Side-chain replacements in a minibinder against 5-formyltetrahydrofolate cyclo-ligase

The target is the Brevibacterium 5-formyltetrahydrofolate cyclo-ligase sequence: MRPAAVVGYAALPGEPSLDAALRMLLRTQTPVLLPATRKGEPLQLGQVTGPLDDLPRGTWDIREPADPLPAPEALGQVPDADAAGDGETILVLVPGLSYDTRGIRLGNGGGFYDRTFGPQGQFADGPLERLRARLRFVGVCWDEERTDGLPRAAWDLTVRAVLTETGTHLVSSDT

The starting design is a 68-residue minibinder: DVFVEEVDNDNIFIIYKLFSELFGEPEKVSDDDDDDDDDTDVYEFEYEDYVFIIIVTPKRGYVIPYRR

A model of the two together, with the target as the first chain:
């Protein structure tokens, strides 16, 4: 299924790199957004409009978008699905140090994705419900970084699937 | 112009799996004869007018974008 846009990330050392995929998406004219971080705040997002290597470096000495916006504003600019239903979803690729089988994420401690996309984050607002419904969260880690029994707080973003080098692993739902 | 991106061996599988999710299962277009066991696989992904190739060797991966 073709997404309307992809929110990627600029990999930290040791994380799987998305760069080859992001460059290919840009060549297909699929909107690609990257996060920008500021301590203690939700993520901002910016659409990538030029070569990845030309992007400025931000907080973790990683590439960030040149003109970031608050995430609801940035994602609100993504066109709605066309008449055929193509481009309904926005794929959000979420890095993590580890994921468990329930989709619980161990992040790097900054809380940026939780403040933005978590159940009490920026998209919990009723007016943003339609935009939130377009977002599909997929965690990304190495297969060896998947585990069992990560601690969960009610505030944390959870994902429905985890992508590794061995495949896409669907999360078990609670019964 | 053709841009060939070289990718680490483990990371190429992340890229392959992500492309499969986005663009659907690729066509495996490298079926070199079985007598030459060089362990190189070539996969072709199509999306609209775009075609791009993933090459997997024992040491490295490659991503080769082009437009038909």

The site combines a target helix bearing A20, A21, R23, M24, L25, R27 and T28 with neighbouring strand residues such as L93 and L163, bordered by loops containing R2, S17, W142 and E165. The binder lays its first helix across this surface, while its strands meet the target helix. All structures and effects on binding are computational predictions, and none has been measured. Each variant is built on and compared with the incumbent, the leading design at that point.

1. The binder replacements D10->P and V63->I are predicted to stabilize the complex. P10 rests against target W142, as the aspartate did, and proline generally suits the start of a helix. On a binder strand, V63 only grazes target A20 and M24, whereas the larger isoleucine sits firmly against M24. Either better nonpolar contact or a stiffer helix could explain the gain. Both replacements pass into the new incumbent.

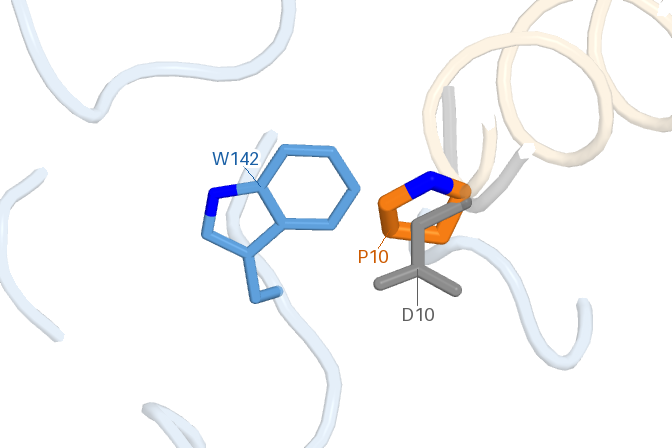
D10->P beside target W142, with the old side chain in gray, the new one in orange and target residues in blue. The close-ups each come from a single predicted structure, whose polar contacts are dashed; the text counts only contacts that most of the models share.

2. Combining F3->L, I15->F and L22->R brings a probable severe impairment, and the binder can no longer be placed reliably. In the incumbent, F3 brushes target M24 and R27, I15 contacts target L18, A20 and A21, and L22 contacts target P3 and L25. Crowding at 15 or a charge among nonpolar groups at 22 could be responsible. The incumbent stands.

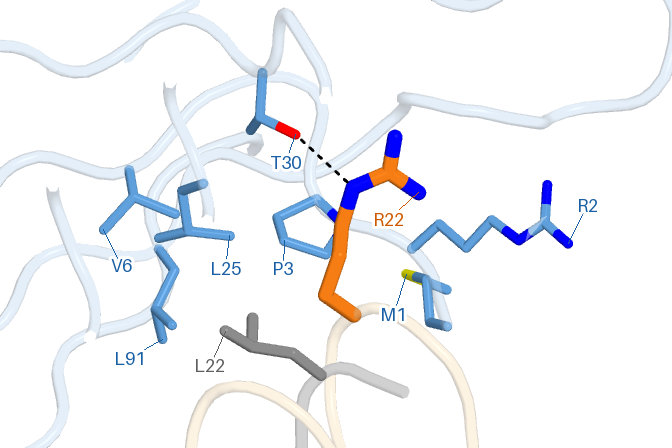
L22->R among target residues including P3, V6, L25 and L91.

3. When V4->T and I14->V are introduced, the modelled complex is essentially no different. Binder position 4 stays off the interface. The shorter V14 gives up target T164 but still reaches P16, W142 and E165, which suggests that isoleucine's extra carbon is dispensable. Neither replacement is retained.

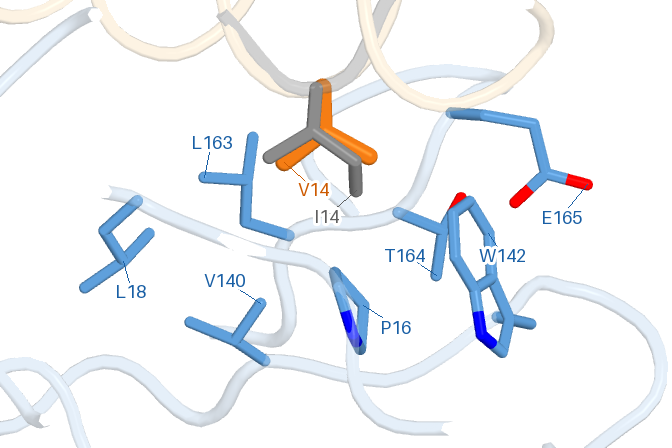
I14->V with target P16, W142, T164 and E165.

4. For E5->N with I14->Y, the prediction is that binding deteriorates sharply, and no dependable binding mode emerges. Asparagine lacks the charge with which binder E5 forms a salt bridge to target R23. Tyrosine may also be too bulky for the space that I14 occupies between target P16, W142, T164 and E165. The two effects cannot be separated, and the variant is discarded.

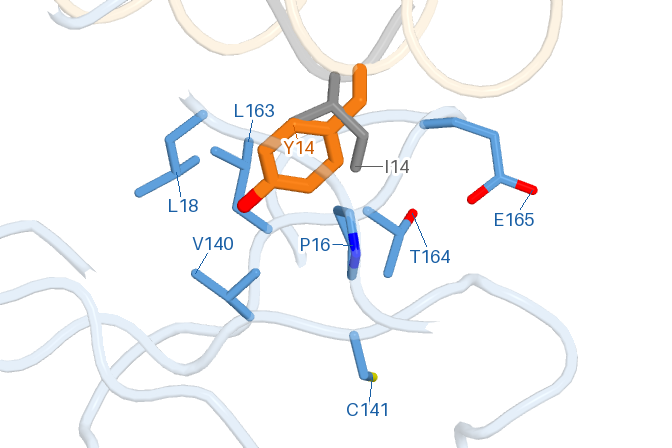
I14->Y near target P16, V140, L163 and E165.

5. Given L18->I and Y50->F, the expected binding is about unaltered. Binder residue 18 keeps target L163 and exchanges L93 for A21, remaining in nonpolar surroundings. F50 loses the tyrosine's hydrogen bond to the backbone of target R27, but its ring still lies against R27 and T28. The hydroxyl therefore seems to matter little. The incumbent is kept.

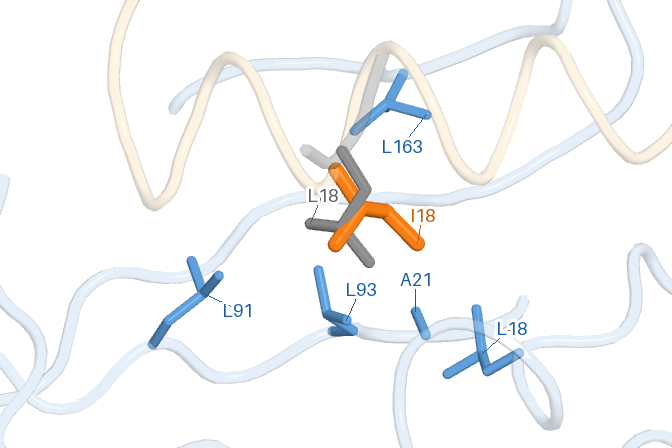
Binder L18->I with target A21, L93 and L163.

6. Together, N11->I, K17->N and R60->F leave the predicted complex much as it was. I11 forfeits a hydrogen bond to the backbone of target S17 but adds contact with P16. Binder N17 releases target T166, stays beside G167 and hydrogen-bonds to the backbone of T164. Position 60 makes no lasting contact in either form. The gains and losses may cancel, and nothing is carried forward.

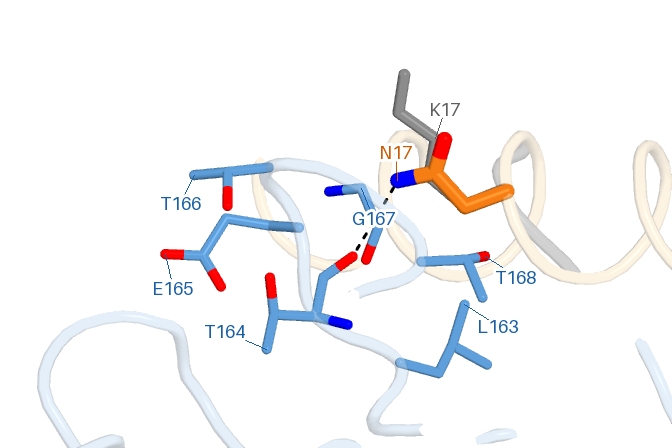
K17->N beside the target segment from L163 to T168.

7. The pair N11->F and L22->A amounts to a probable large impairment. F11 touches target P16, S17 and W142 and loses the backbone hydrogen bond, much as the tolerated isoleucine did. A22 retains target P3 but falls short of L25, and binder Y50 also parts from target R27. Underfilling at 22 is a plausible cause, although the bulk of F11 may contribute. The incumbent remains.

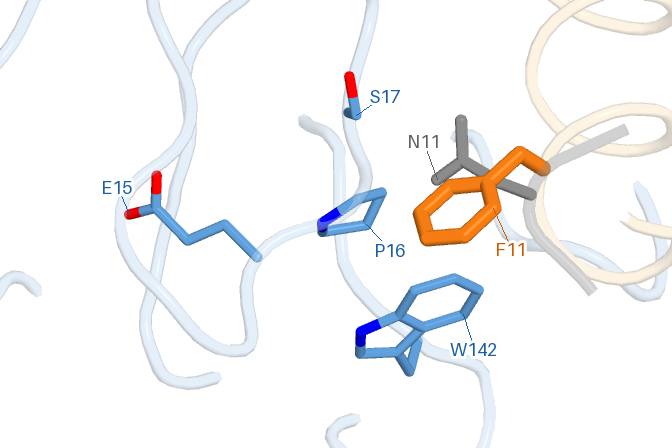
N11->F with target P16, S17 and W142.

8. With F13->Y and K17->G in place, the complex is computed to be about as tight as before. Either ring at binder position 13 lies against target E165. Glycine gives up the lysine's contacts with target T166 and G167 and only skims L163 and T168, so the lysine appears to contribute little. The variant is not adopted.

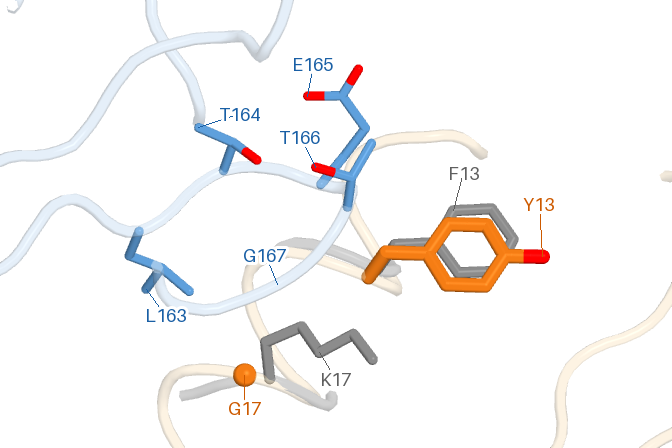
K17->G and F13->Y near target E165, T166 and G167.

9. Under F13->Y, F19->Q and F52->L, predicted binding deteriorates greatly. Y13 still meets target E165 and was tolerated in the preceding variant, which directs suspicion to the other replacements. Q19 keeps the phenylalanine's partners, target A21 and M24, but sets a polar amide against nonpolar side chains. On the binder's sheet, L52 retains M24 and loses T28. A salt bridge between binder E21 and target R136 also disappears. All three replacements are dropped.

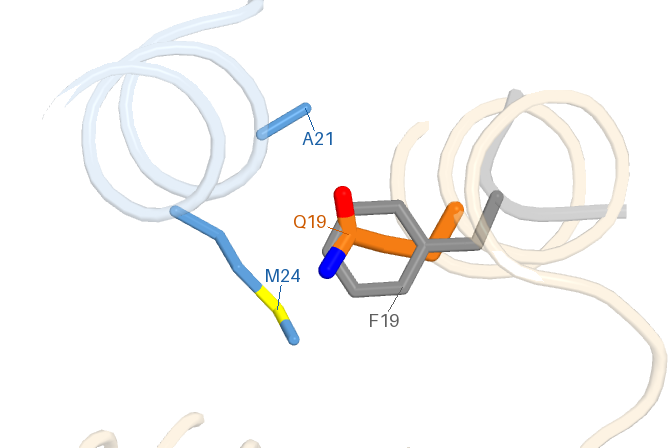
F19->Q against target A21 and M24.

10. Given F19->Y and E21->F, the expectation is strongly diminished binding. Y19 stays against target A21 and M24, bringing a hydroxyl to a nonpolar patch. Binder F21 finds target L91, V138 and T168, but the glutamate's salt bridge to R136 is gone, and the backbone hydrogen bond with target M1 shifts to binder L22. The new contacts apparently cannot repay the lost charge pair, the added hydroxyl, or both. The incumbent is unchanged.

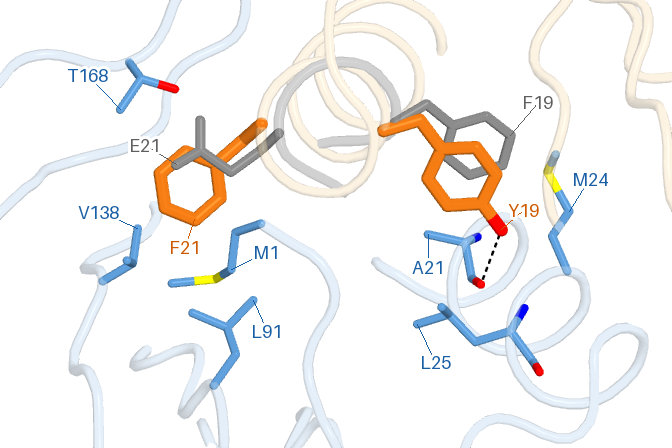
E21->F and F19->Y with target residues including A21, M24, L91, V138 and T168.

11. The replacements F19->L and Y50->S are predicted to destabilize the complex. L19 preserves contact with target A21 and M24. S50 scarcely reaches target R27 and T28, losing both the tyrosine's ring contact and its hydrogen bond, and the binder's E21 again loses target R136. Since phenylalanine was tolerated at 50, removal of the ring is a reasonable explanation, though L19 is not excluded. The variant is set aside.

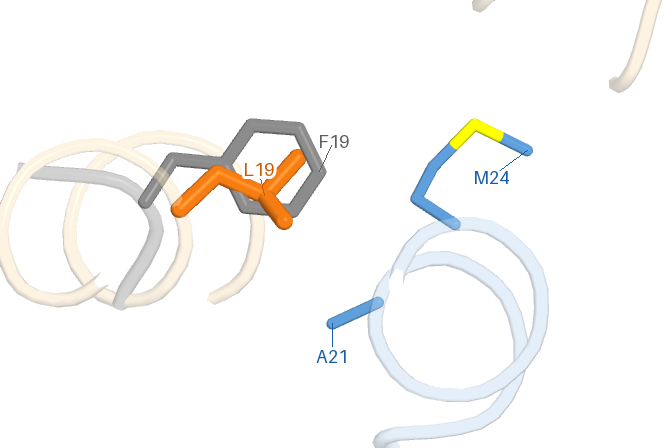
F19->L against target A21 and M24.

12. Introducing I15->E and I63->R gives a probable severe impairment, with no trustworthy placement of the binder. Both native side chains of the incumbent cover nonpolar target surface, I15 at L18, A20 and A21, and I63 at M24. Burying charges there would carry a cost in lost hydration, which may explain the result. Both isoleucines stay.

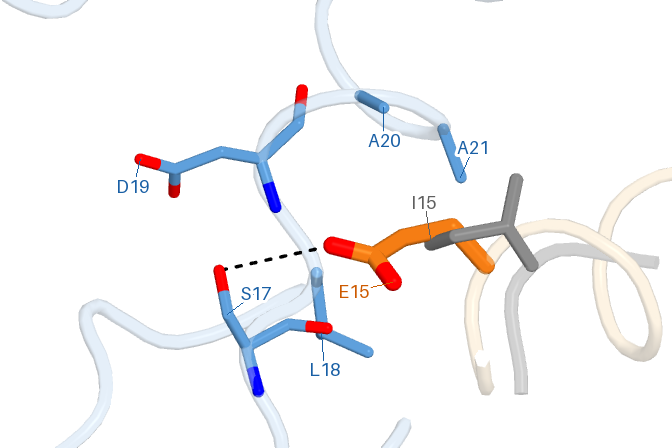
I15->E near target L18, A20 and A21.

13. When F19->V and L22->I are introduced, the predicted complex is roughly as stable as the incumbent's. V19 still contacts target A21 and M24, while I22 keeps target P3 and L25 and adds L91. Unless I22 is masking a loss, position 19 does not need an aromatic ring, and the earlier results there fit a preference for nonpolar character. The incumbent continues.

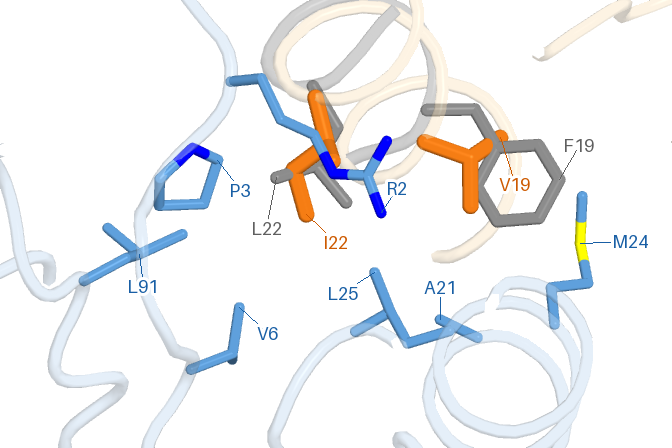
L22->I and F19->V with target P3, A21, M24, L25 and L91.

14. For L18->F with F52->W, computed binding deteriorates markedly. Binder F18 adds target A21, L25 and L91 to the leucine's partners, L93 and L163. W52 keeps target M24 but loses T28, and at the far end of the site binder N11 leaves target W142. The larger rings may shift the binder out of its fit, so that more contacts need not mean a better complex. Neither is kept.

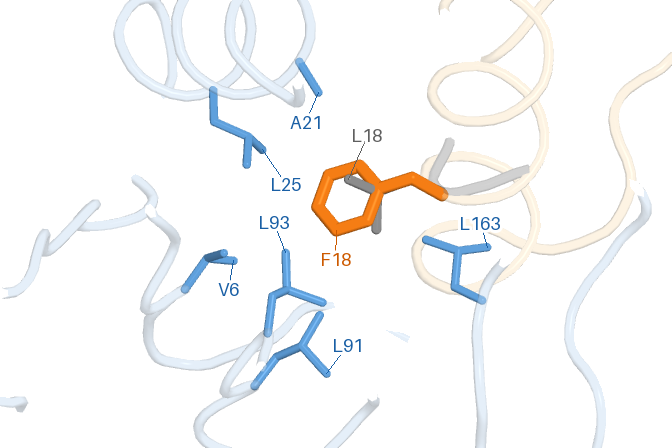
Binder L18->F among target A21, L25, L91, L93 and L163.

15. Given F3->P, K17->N and I64->K, binding is expected to be essentially unaltered. P3 of the binder makes only a glancing contact with target R27, where the phenylalanine was already marginal, and position 64 remains clear of the target. N17 touches target L163 and G167 and hydrogen-bonds to the backbone at T164 and E165. These bonds yield no net advantage in this combination, and the incumbent holds.

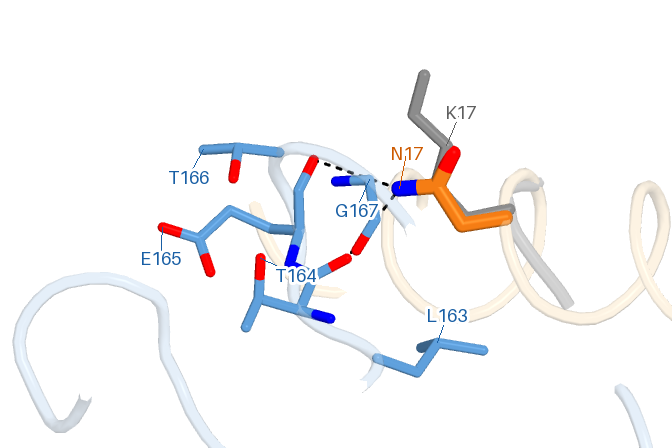
K17->N with target L163, T164, E165 and G167.

16. The combination I14->V, K17->N and P65->L stabilizes the modelled complex. V14 exchanges target T164 for L163, and N17 again bonds to the target backbone at T164 and E165. On a binder strand, L65 keeps the proline's contacts with target M24 and R27 and extends to T28, and leucine generally suits a strand better. V14 and N17 each appeared in neutral variants, making L65 the likeliest contributor, but the three may cooperate. This variant becomes the incumbent.

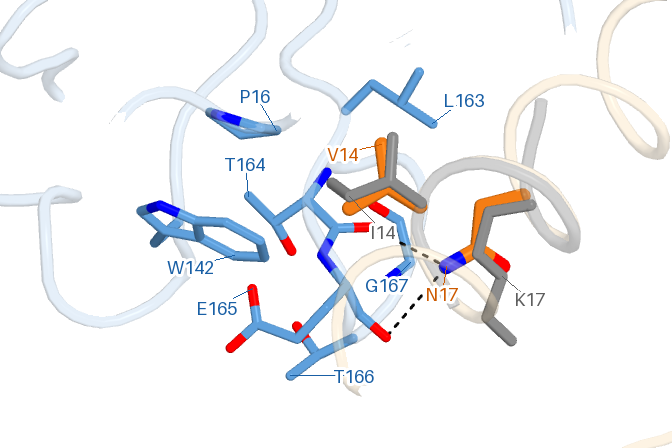
I14->V and K17->N with target P16, W142, L163, T164 and E165.

17. Applied together, V29->L, T40->V and Y47->A probably make no appreciable difference. Binder loop positions 29 and 40 lie off the interface before and after. A47 abandons the tyrosine's contacts with target R2 and T28, suggesting that this ring is peripheral. The incumbent is retained.

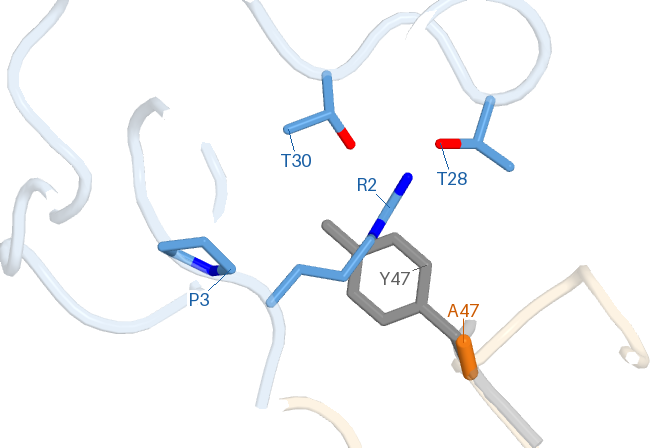
Y47->A near target R2 and T28.

The best design overall is variant 16, which carries D10->P, I14->V, K17->N, V63->I and P65->L. Its interface is modelled with confidence, and it is predicted to bind far better than the starting design.

Its sequence is: DVFVEEVDNPNIFVIYNLFSELFGEPEKVSDDDDDDDDDTDVYEFEYEDYVFIIIVTPKRGYIILYRR

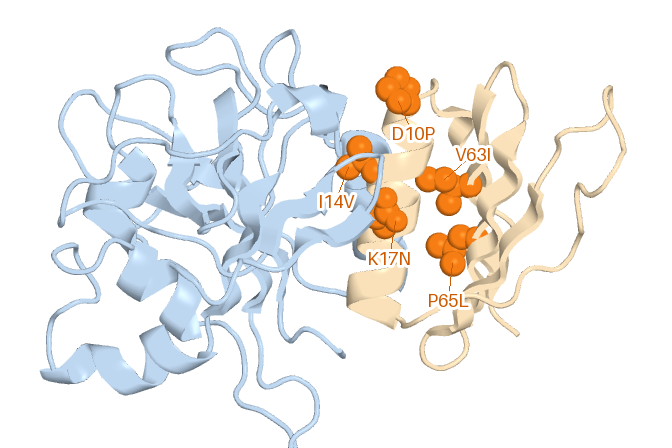
The final complex, with the target in pale blue, the binder in pale orange and side chains that differ from the start as orange spheres.

The predictions favor a nonpolar interface of closely matched size, though paired replacements leave individual attributions tentative. On the binder helix, they favor valine or isoleucine at 14 against target P16 and W142, isoleucine at 15 against A21, and leucine or isoleucine at 18 and 22 against L163 and L25 respectively. Position 19 accepts phenylalanine or valine. On the sheet, they favor a ring at 50, phenylalanine at 52, isoleucine at 63 and leucine at 65, which together cover target M24, R27 and T28.

Around this core, the favored design has proline at 10, asparagine at 17 facing the target backbone, and glutamates at 5 and 21 paired with target R23 and R136. Binder positions 13, 17 and 47 appear permissive. The predictions discourage large rings at 14, 15 and 18, charges at 15, 22 and 63, polar groups at 19, and very small side chains at 22 and 50.